Changing an antibody Fv against a bacterial HEAT repeat protein

The target, a bacterial HEAT repeat domain-containing protein: MAMNLDLWIERLRHEDAMTCEEAYHGERPTGPDVLPRLIAELHTSPDGFTRGKFIELLGEMGDASVVPVLIRELNHPEHVARQWAVTALEQLGIPEGVAAATRHRALHPEDG

The starting Fv, numbered sequentially along its heavy (H:) and light (L:) chains: VH: EVKLHQSGAELVNPGASVKISCKAPGYTFTDEYIEWVKQRPGHGLEWIGEIYPGNGFTNYNEKFKDKATFTADTSSNTAYMQLSSLTSDDSAVYYCAKDKFEYWGQGTTVTVSS VL: DIELTQSPSSMYASLGERVTITCKASQDIFGILNWFQQKPGKSPKTLIYHASKLHDGVPSRFSGSGSGQDYSLIISSLEFEDMGIYYCLQDVLLPVTFGGGTKLELK

This is the structural model for those sequences.
Amino acid sequence: MAMNLDLWIERLRHEDAMTCEEAYHGERPTGPDVLPRLIAELHTSPDGFTRGKFIELLGEMGDASVVPVLIRELNHPEHVARQWAVTALEQLGIPEGVAAATRHRALHPEDG
Amino acid sequence: EVKLHQSGAELVNPGASVKISCKAPGYTFTDEYIEWVKQRPGHGLEWIGEIYPGNGFTNYNEKFKDKATFTADTSSNTAYMQLSSLTSDDSAVYYCAKDKFEYWGQGTTVTVSS
Amino acid sequence: DIELTQSPSSMYASLGERVTITCKASQDIFGILNWFQQKPGKSPKTLIYHASKLHDGVPSRFSGSGSGQDYSLIISSLEFEDMGIYYCLQDVLLPVTFGGGTKLELK
Repeated sequence: MAMNLDLWIERLRHEDAMTCEEAYHGERPTGPDVLPRLIAELHTSPDGFTRGKFIELLGEMGDASVVPVLIRELNHPEHVARQWAVTALEQLGIPEGVAAATRHRALHPEDG
Repeated sequence: EVKLHQSGAELVNPGASVKISCKAPGYTFTDEYIEWVKQRPGHGLEWIGEIYPGNGFTNYNEKFKDKATFTADTSSNTAYMQLSSLTSDDSAVYYCAKDKFEYWGQGTTVTVSS
Repeated sequence: DIELTQSPSSMYASLGERVTITCKASQDIFGILNWFQQKPGKSPKTLIYHASKLHDGVPSRFSGSGSGQDYSLIISSLEFEDMGIYYCLQDVLLPVTFGGGTKLELK
């Protein structure tokens, strides 16, 4: 039985880090609504750990269409979000995204 | 209800600078970007850029990076946009917006005289 | 930059009529599309965010739908106060971009 998308998102946002990590590493929902939902959650997330999890998930999705979304995240006001975005672009492995991550590292070495 | 209050209309000479203010409710000022938008009469809307008042981080539309400068004063909960080297193309209504464009200021009309 | 193409650019409609305004993006914007209304001499008023979510205080006759590149704003039964210009905007990719607007006038 497929994981419910709303429940999965709720667990990913849980204040208890163990609950979030269990959701991240456990069964994930599938289908055409997952990617838009992750982007919507990223769009409204406060800074910090939870935002980083959505960025990481987008990098794991293997969908080239998210490259511009992750590139926008390189312009996030918080250093940690920019670090997550660099890693996600590299993991995704799309040439345009990898090039953007490389350029970012050169210009902003503090973001890793 | 979130209300954004912008400074009043400006009539300025070509080549001058102008600084527009946008005052937001105090307790939410640092939590989201303040957005800046240009609207020319009979033309479309253009995003100028944004500032994150919590740490001063900015994103500029490439088109406006040499025209606009954003600042924010957290003690007064006020964001500012300075427009420099004004020409007639800068005559427009300028808006601030907050919370991902859910709330808009009343607009500030800038008129660059000939 | 993402282009947002609104249709129609202007229209006349009668009170009580169902009105549909469309916004087409040049690429997928993942449902991150806002609709706002602007009346002459007034500040913009947000109606819909994330394609279909009604902003607080907006009458239920307004609704939004769409995904990917194709989005619609619907007014189920037009009222006099609904006259004005309607814009879409996308805020998922930088730079933020706006549709050209749709002017709605009473017939």

All structures and binding outcomes here were computed, not measured.

The first round tested tyrosine in place of H:Phe57, lysine in place of L:Phe30 and arginine in place of L:Ile32, and predicted binding was far looser than for the starting baseline. No reliable pose emerged. The two CDR-L1 residues had covered a largely nonpolar patch around the target's Ile39, where burying charges was probably costly.

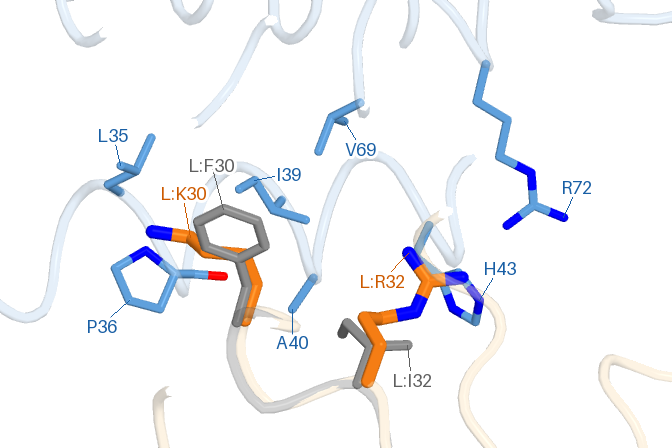
Lysine at L:30 and arginine at L:32 overlaid near target Ile39, Ala40 and His43, with old side chains gray, new ones orange and target residues blue. Dashes in these pictures mark polar contacts in a single prediction; some don't hold up in repeat predictions, and the text doesn't count them.

With threonine in place of H:Lys100, serine in place of L:Asp91 and histidine in place of L:Val92, the baseline remained by far the better predicted binder. The variant's placement was uncertain. H:Lys100 had hydrogen-bonded to the target's His43 backbone, and L:Asp91 had made a salt bridge to its Arg72 that neutral serine could not reproduce.

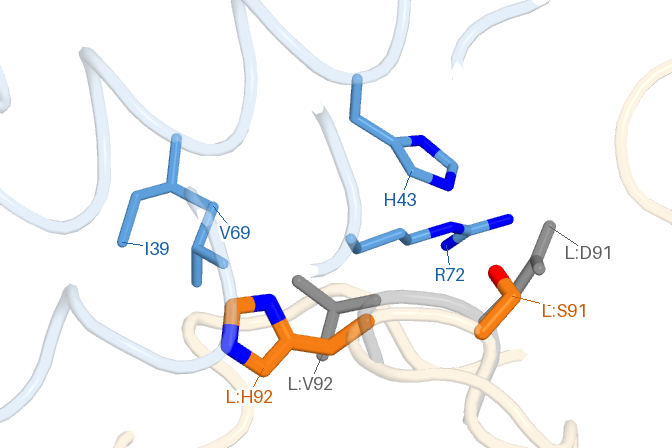
Serine at L:91 and histidine at L:92 overlaid near target His43 and Arg72.

For tyrosine in place of L:Phe30, phenylalanine in place of L:Ile32 and glycine in place of L:Leu93, the predicted verdict was much worse. There was no dependable structure to inspect. Larger side chains may have crowded the target's Ile39, while glycine gave up the leucine that had rested on its Pro68 and Val69.

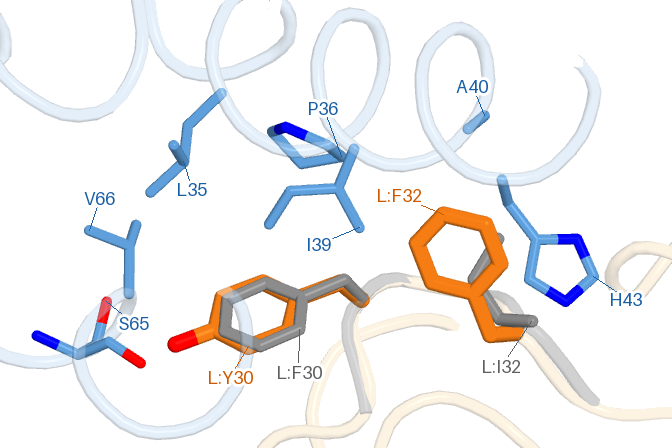
Tyrosine at L:30 and phenylalanine at L:32 overlaid near target Ile39 and Ala40.

With asparagine in place of H:Asp31, leucine in place of H:Tyr33 and asparagine in place of H:Phe57, binding was expected to be better, and this became the baseline. Previously without steady contact, H:31 now hydrogen-bonded to the target's Glu78 and Pro46 backbone; a neutral amide plausibly suited that acidic neighbor better. H:Leu33 lost tyrosine's hydrogen bond to the target's Asn75 backbone, but H:Asn57 made one where phenylalanine had only packed. The pose shifted too: H:Glu50 gained a salt bridge to target Arg72, while H:Asn55 and H:Asn59 lost hydrogen bonds. No single change could claim the gain.

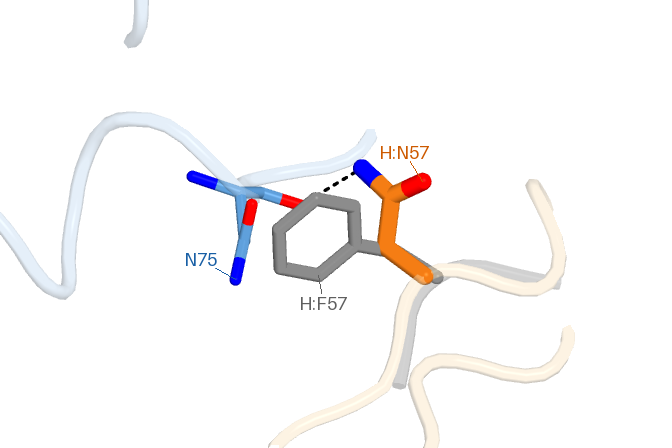
Asparagine at H:57 beside target Asn75, with the earlier binder superposed.

Introducing methionine in place of L:Phe30 and lysine in place of L:Leu94 gave far looser modelled binding, without a trustworthy pose. Flexible methionine may have filled the ring's space against the target's Leu35, Pro36, Ile39 and Ser65 poorly. Lysine also put a positive charge where leucine had lain against target Arg72.

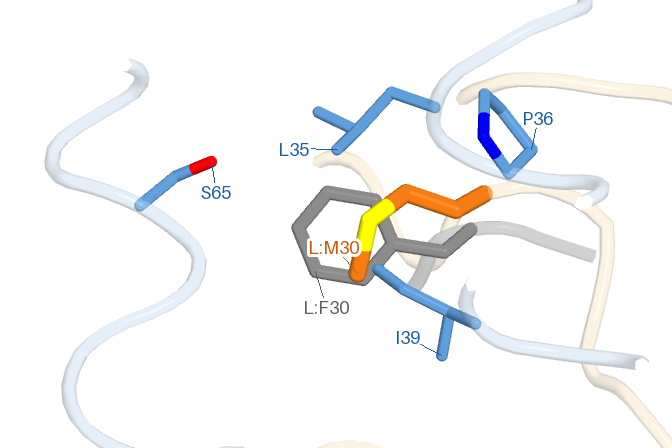
Methionine at L:30 overlaid near target Leu35, Pro36, Ile39 and Ser65.

Next came glutamate in place of L:Asp91 and arginine in place of both L:Val92 and L:Leu94, a much looser predicted binder than the baseline. Its position was unresolved. Glutamate kept the charge that had paired with the target's Arg72 but lengthened its reach, and the added arginines could have repelled that same residue.

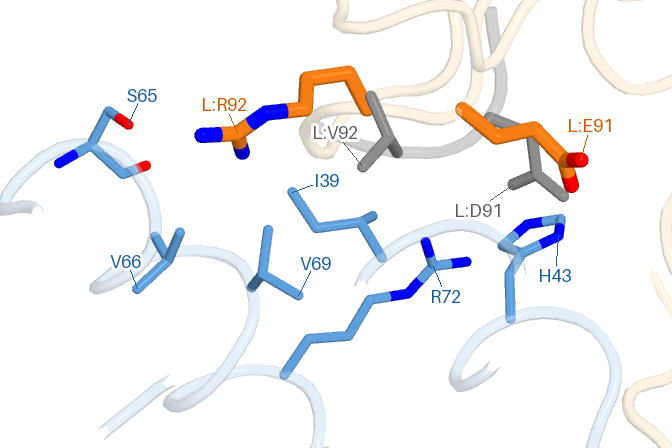
Glutamate at L:91 and arginine at L:92 overlaid near target His43, Val69 and Arg72.

Given histidine in place of H:Asn57, valine in place of L:Phe30 and alanine in place of L:Asp91, the baseline was predicted to stay far ahead. No convincing complex formed. The changes removed an amide bonded to the target's Asn75, a ring covering its Ile39 and an acid paired with its Arg72, and any of these losses could have mattered.

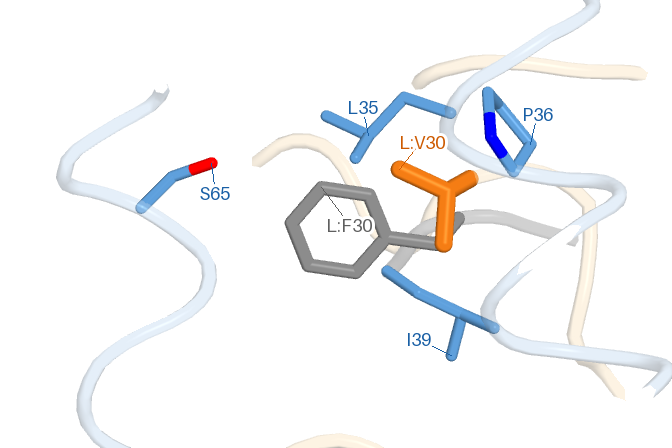
Valine at L:30 overlaid near target Leu35, Pro36, Ile39 and Ser65.

In a word, serine in place of H:Thr30, phenylalanine in place of H:Tyr52 and valine in place of L:Leu93 came out worse in the prediction. Tyrosine had lain along the target's Asn75, His76 and Pro77, whereas phenylalanine kept only Pro77, suggesting that the hydroxyl helped seat CDR-H2. H:Asn31 and H:Asn57 each lost a hydrogen bond as well. Serine gave up only a glancing contact, and valine still reached target Pro68.

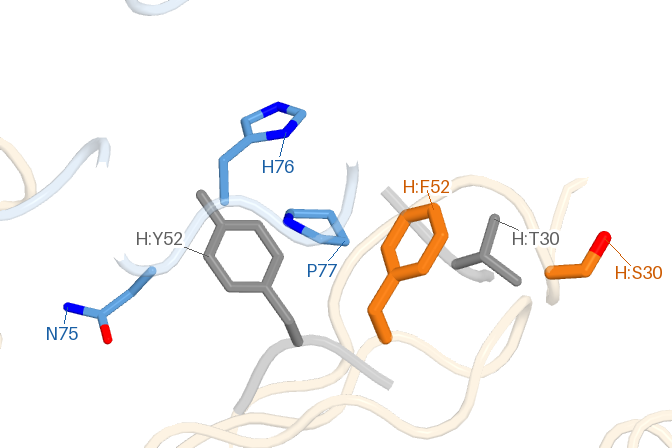
Phenylalanine at H:52 and serine at H:30 near target Asn75, His76 and Pro77.

With glutamine in place of H:Glu50 and tyrosine in place of both H:Lys100 and L:Leu93, binding was expected to be far poorer. The pose was unreliable. Glutamine lacked the charge for the salt bridge to the target's Arg72, and bulky rings may not have fitted beside its His43 and Pro68.

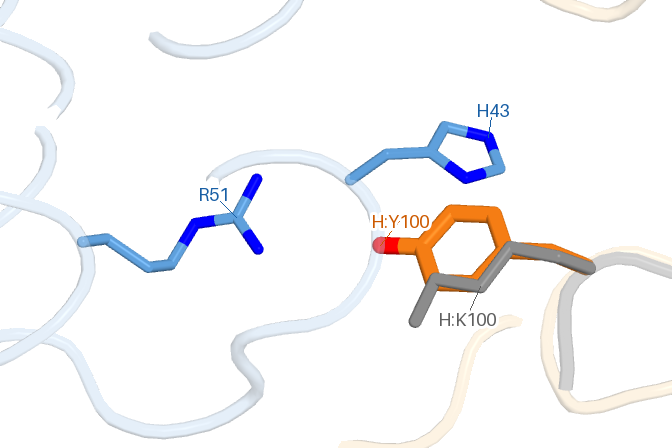
Tyrosine at H:100 overlaid near target His43 and Arg51.

Putting methionine in place of H:Thr30, valine in place of L:Phe30 and arginine in place of L:His50 led to much looser computed binding, with no well-defined complex. Valine again shrank the cover over the target's Ile39. In CDR-L2, long, charged arginine may have been a poor substitute for a histidine that had packed against target Ala40 and hydrogen-bonded to His43.

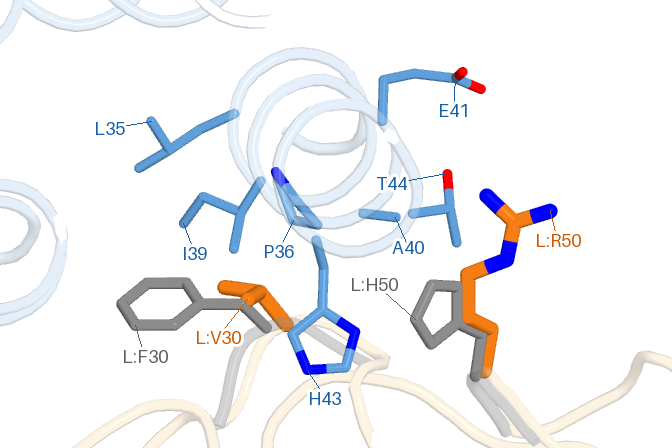
Valine at L:30 and arginine at L:50 overlaid near target Ile39, Ala40 and His43.

The following round evaluated arginine in place of H:Thr58 and leucine in place of L:Phe30, and the predicted binder was far looser than the baseline. It could not be placed with confidence. Threonine had only grazed the target's Asn75, and leucine stayed hydrophobic, so the ring's shape may have mattered, though the arginine could also have been responsible.

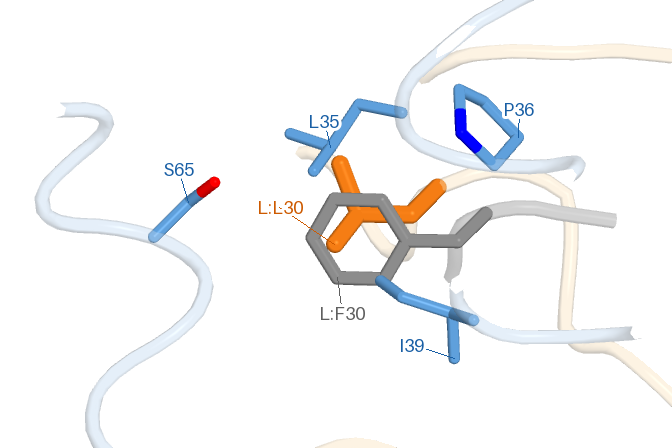
Leucine at L:30 near target Leu35, Pro36, Ile39 and Ser65.

Against serine in place of H:Asn55 and phenylalanine in place of L:Leu94, the baseline remained the better modelled binder. Serine only brushed the target's Pro77, where asparagine had packed, and phenylalanine met Arg72 as leucine had. H:Tyr52, H:Asn57 and L:His50 each lost some packing while H:Asn59 gained some, hinting at a less snug fit overall.

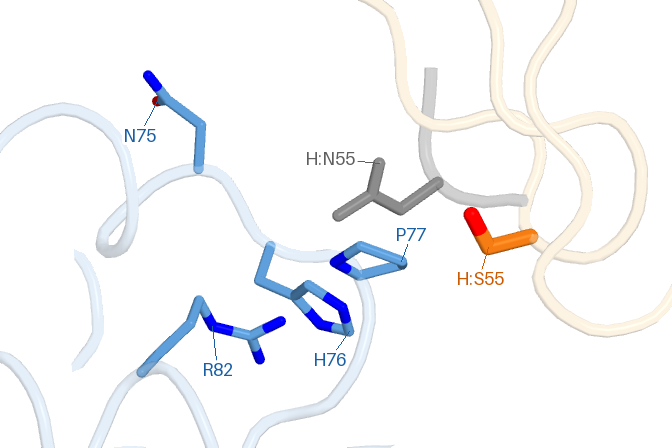
Serine at H:55 near target Asn75, His76, Pro77 and Arg82.

For glycine in place of H:Asn55 and asparagine in place of H:Lys100, the predicted verdict was better, and both changes entered the baseline. Glycine also hardly reached the target's Pro77, so that lost packing alone probably did not explain the previous round. In CDR-H3, H:Asn100 kept the hydrogen bond to the target's His43 backbone but not lysine's packing. H:Asn31 settled against target Pro46 and Glu78, and the H:Thr58 backbone bonded to Asn75, while H:Asn57 and L:His50 lost hydrogen bonds. These trades did not clearly explain the gain.

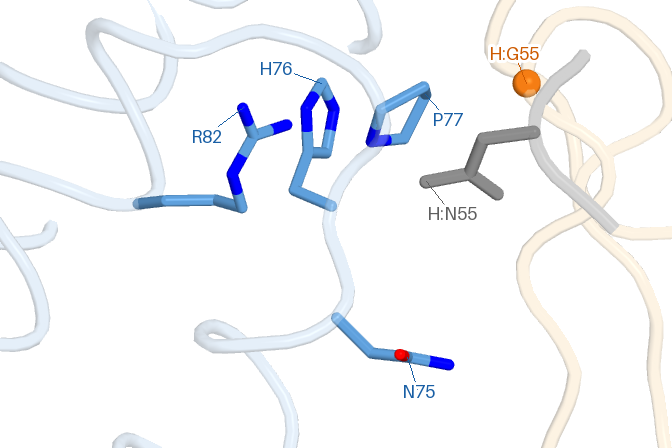
Glycine at H:55 near target Asn75, His76, Pro77 and Arg82.

With glutamine in place of L:Ile32, alanine in place of L:Asp91 and histidine in place of L:Val92, binding was predicted to be much poorer, and no credible pose was found. Glutamine brought a polar group to the target's nonpolar Ile39 and Ala40, and alanine removed a salt bridge to its Arg72. Either could have hurt.

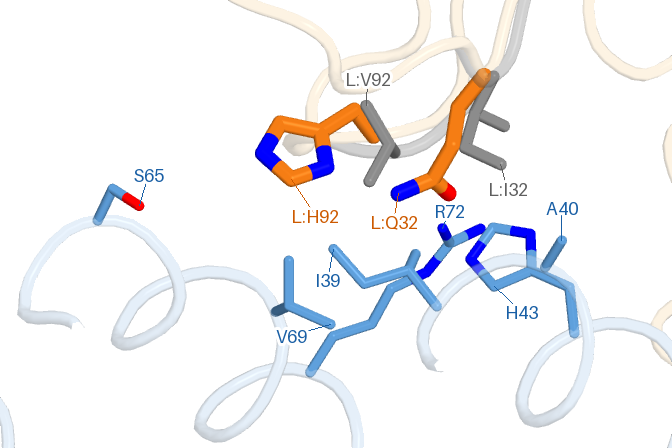
Glutamine at L:32 and histidine at L:92 overlaid near target Ile39, Ala40 and Arg72.

Introducing methionine in place of H:Glu50 and asparagine in place of H:Tyr52 gave far looser predicted binding, with the pose in doubt. CDR-H2 lost both its acid for the target's Arg72 and its ring along Asn75 to Pro77, probably two important supports.

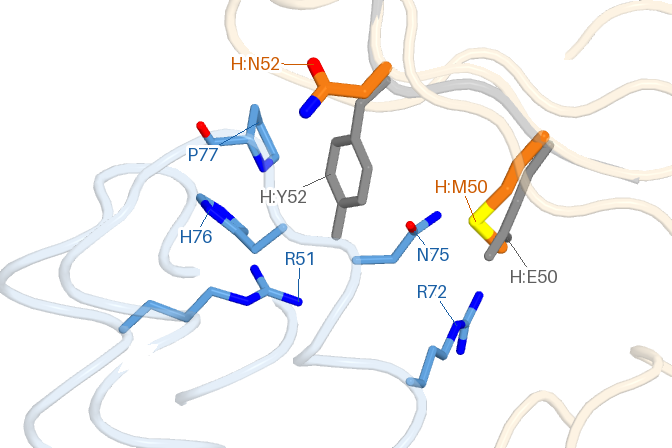
Methionine at H:50 and asparagine at H:52 overlaid near target Arg72, Asn75 and Pro77.

Another round tested asparagine in place of H:Gly55, serine in place of L:Gly31 and asparagine in place of L:His55, producing a tighter predicted binder that became the baseline. The restored H:Asn55 packed against the target's Pro77 and hydrogen-bonded to the Asn75 and His76 backbone, and H:Asn57 regained its bond to Asn75. L:Ser31 only skimmed target Pro36 and L:Asn55 made no steady contact, so the heavy-chain amide seemed the likeliest contributor, although it was not tested alone.

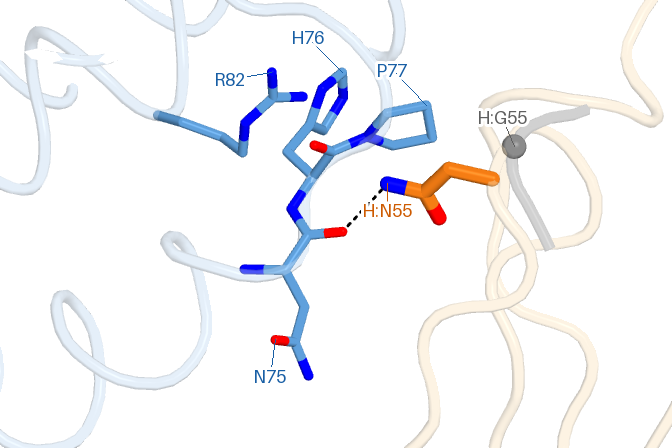
Asparagine at H:55 near target Asn75, His76, Pro77 and Arg82.

That design was the best overall, predicted to bind far better than the start and with a confidently modelled interface. It carried H:Asn31, H:Leu33, H:Asn57, H:Asn100, L:Ser31 and L:Asn55.

Its sequence: VH: EVKLHQSGAELVNPGASVKISCKAPGYTFTNELIEWVKQRPGHGLEWIGEIYPGNGNTNYNEKFKDKATFTADTSSNTAYMQLSSLTSDDSAVYYCAKDNFEYWGQGTTVTVSS VL: DIELTQSPSSMYASLGERVTITCKASQDIFSILNWFQQKPGKSPKTLIYHASKLNDGVPSRFSGSGSGQDYSLIISSLEFEDMGIYYCLQDVLLPVTFGGGTKLELK

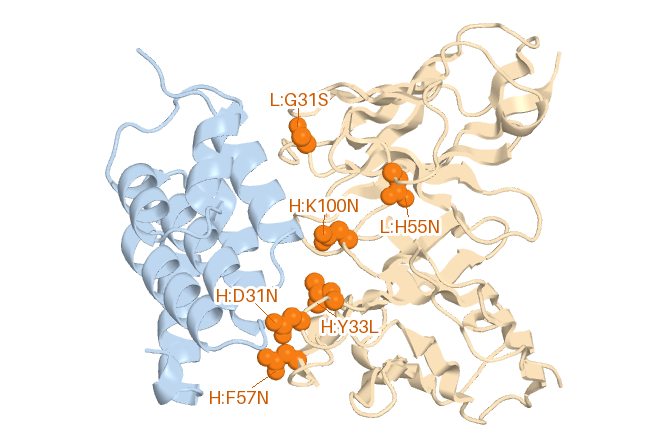
The final complex, with the target pale blue, the binder pale orange and side chains differing from the start as orange spheres.

Since changes always came in groups, the lessons for individual positions were inferences. The predictions favored acids around the target's Arg72, supplied by H:Glu35, H:Glu50 and L:Asp91. Along its Asn75 to Glu78 stretch, they favored the ring of H:Tyr52 amid small, neutral hydrogen-bonding side chains, with asparagines at H:31, H:55, H:57 and H:59. H:Asn100 served the target's His43 backbone. On the helices, they favored L:Phe30 and L:Ile32 over target Ile39, L:His50 against Ala40, and leucines at L:93 and L:94 against Pro68 and Arg72. They disfavored designs that replaced L:Phe30, neutralized H:Glu50 or L:Asp91, put polar or bulkier groups at L:32, or added positive charge beside the target's Arg72.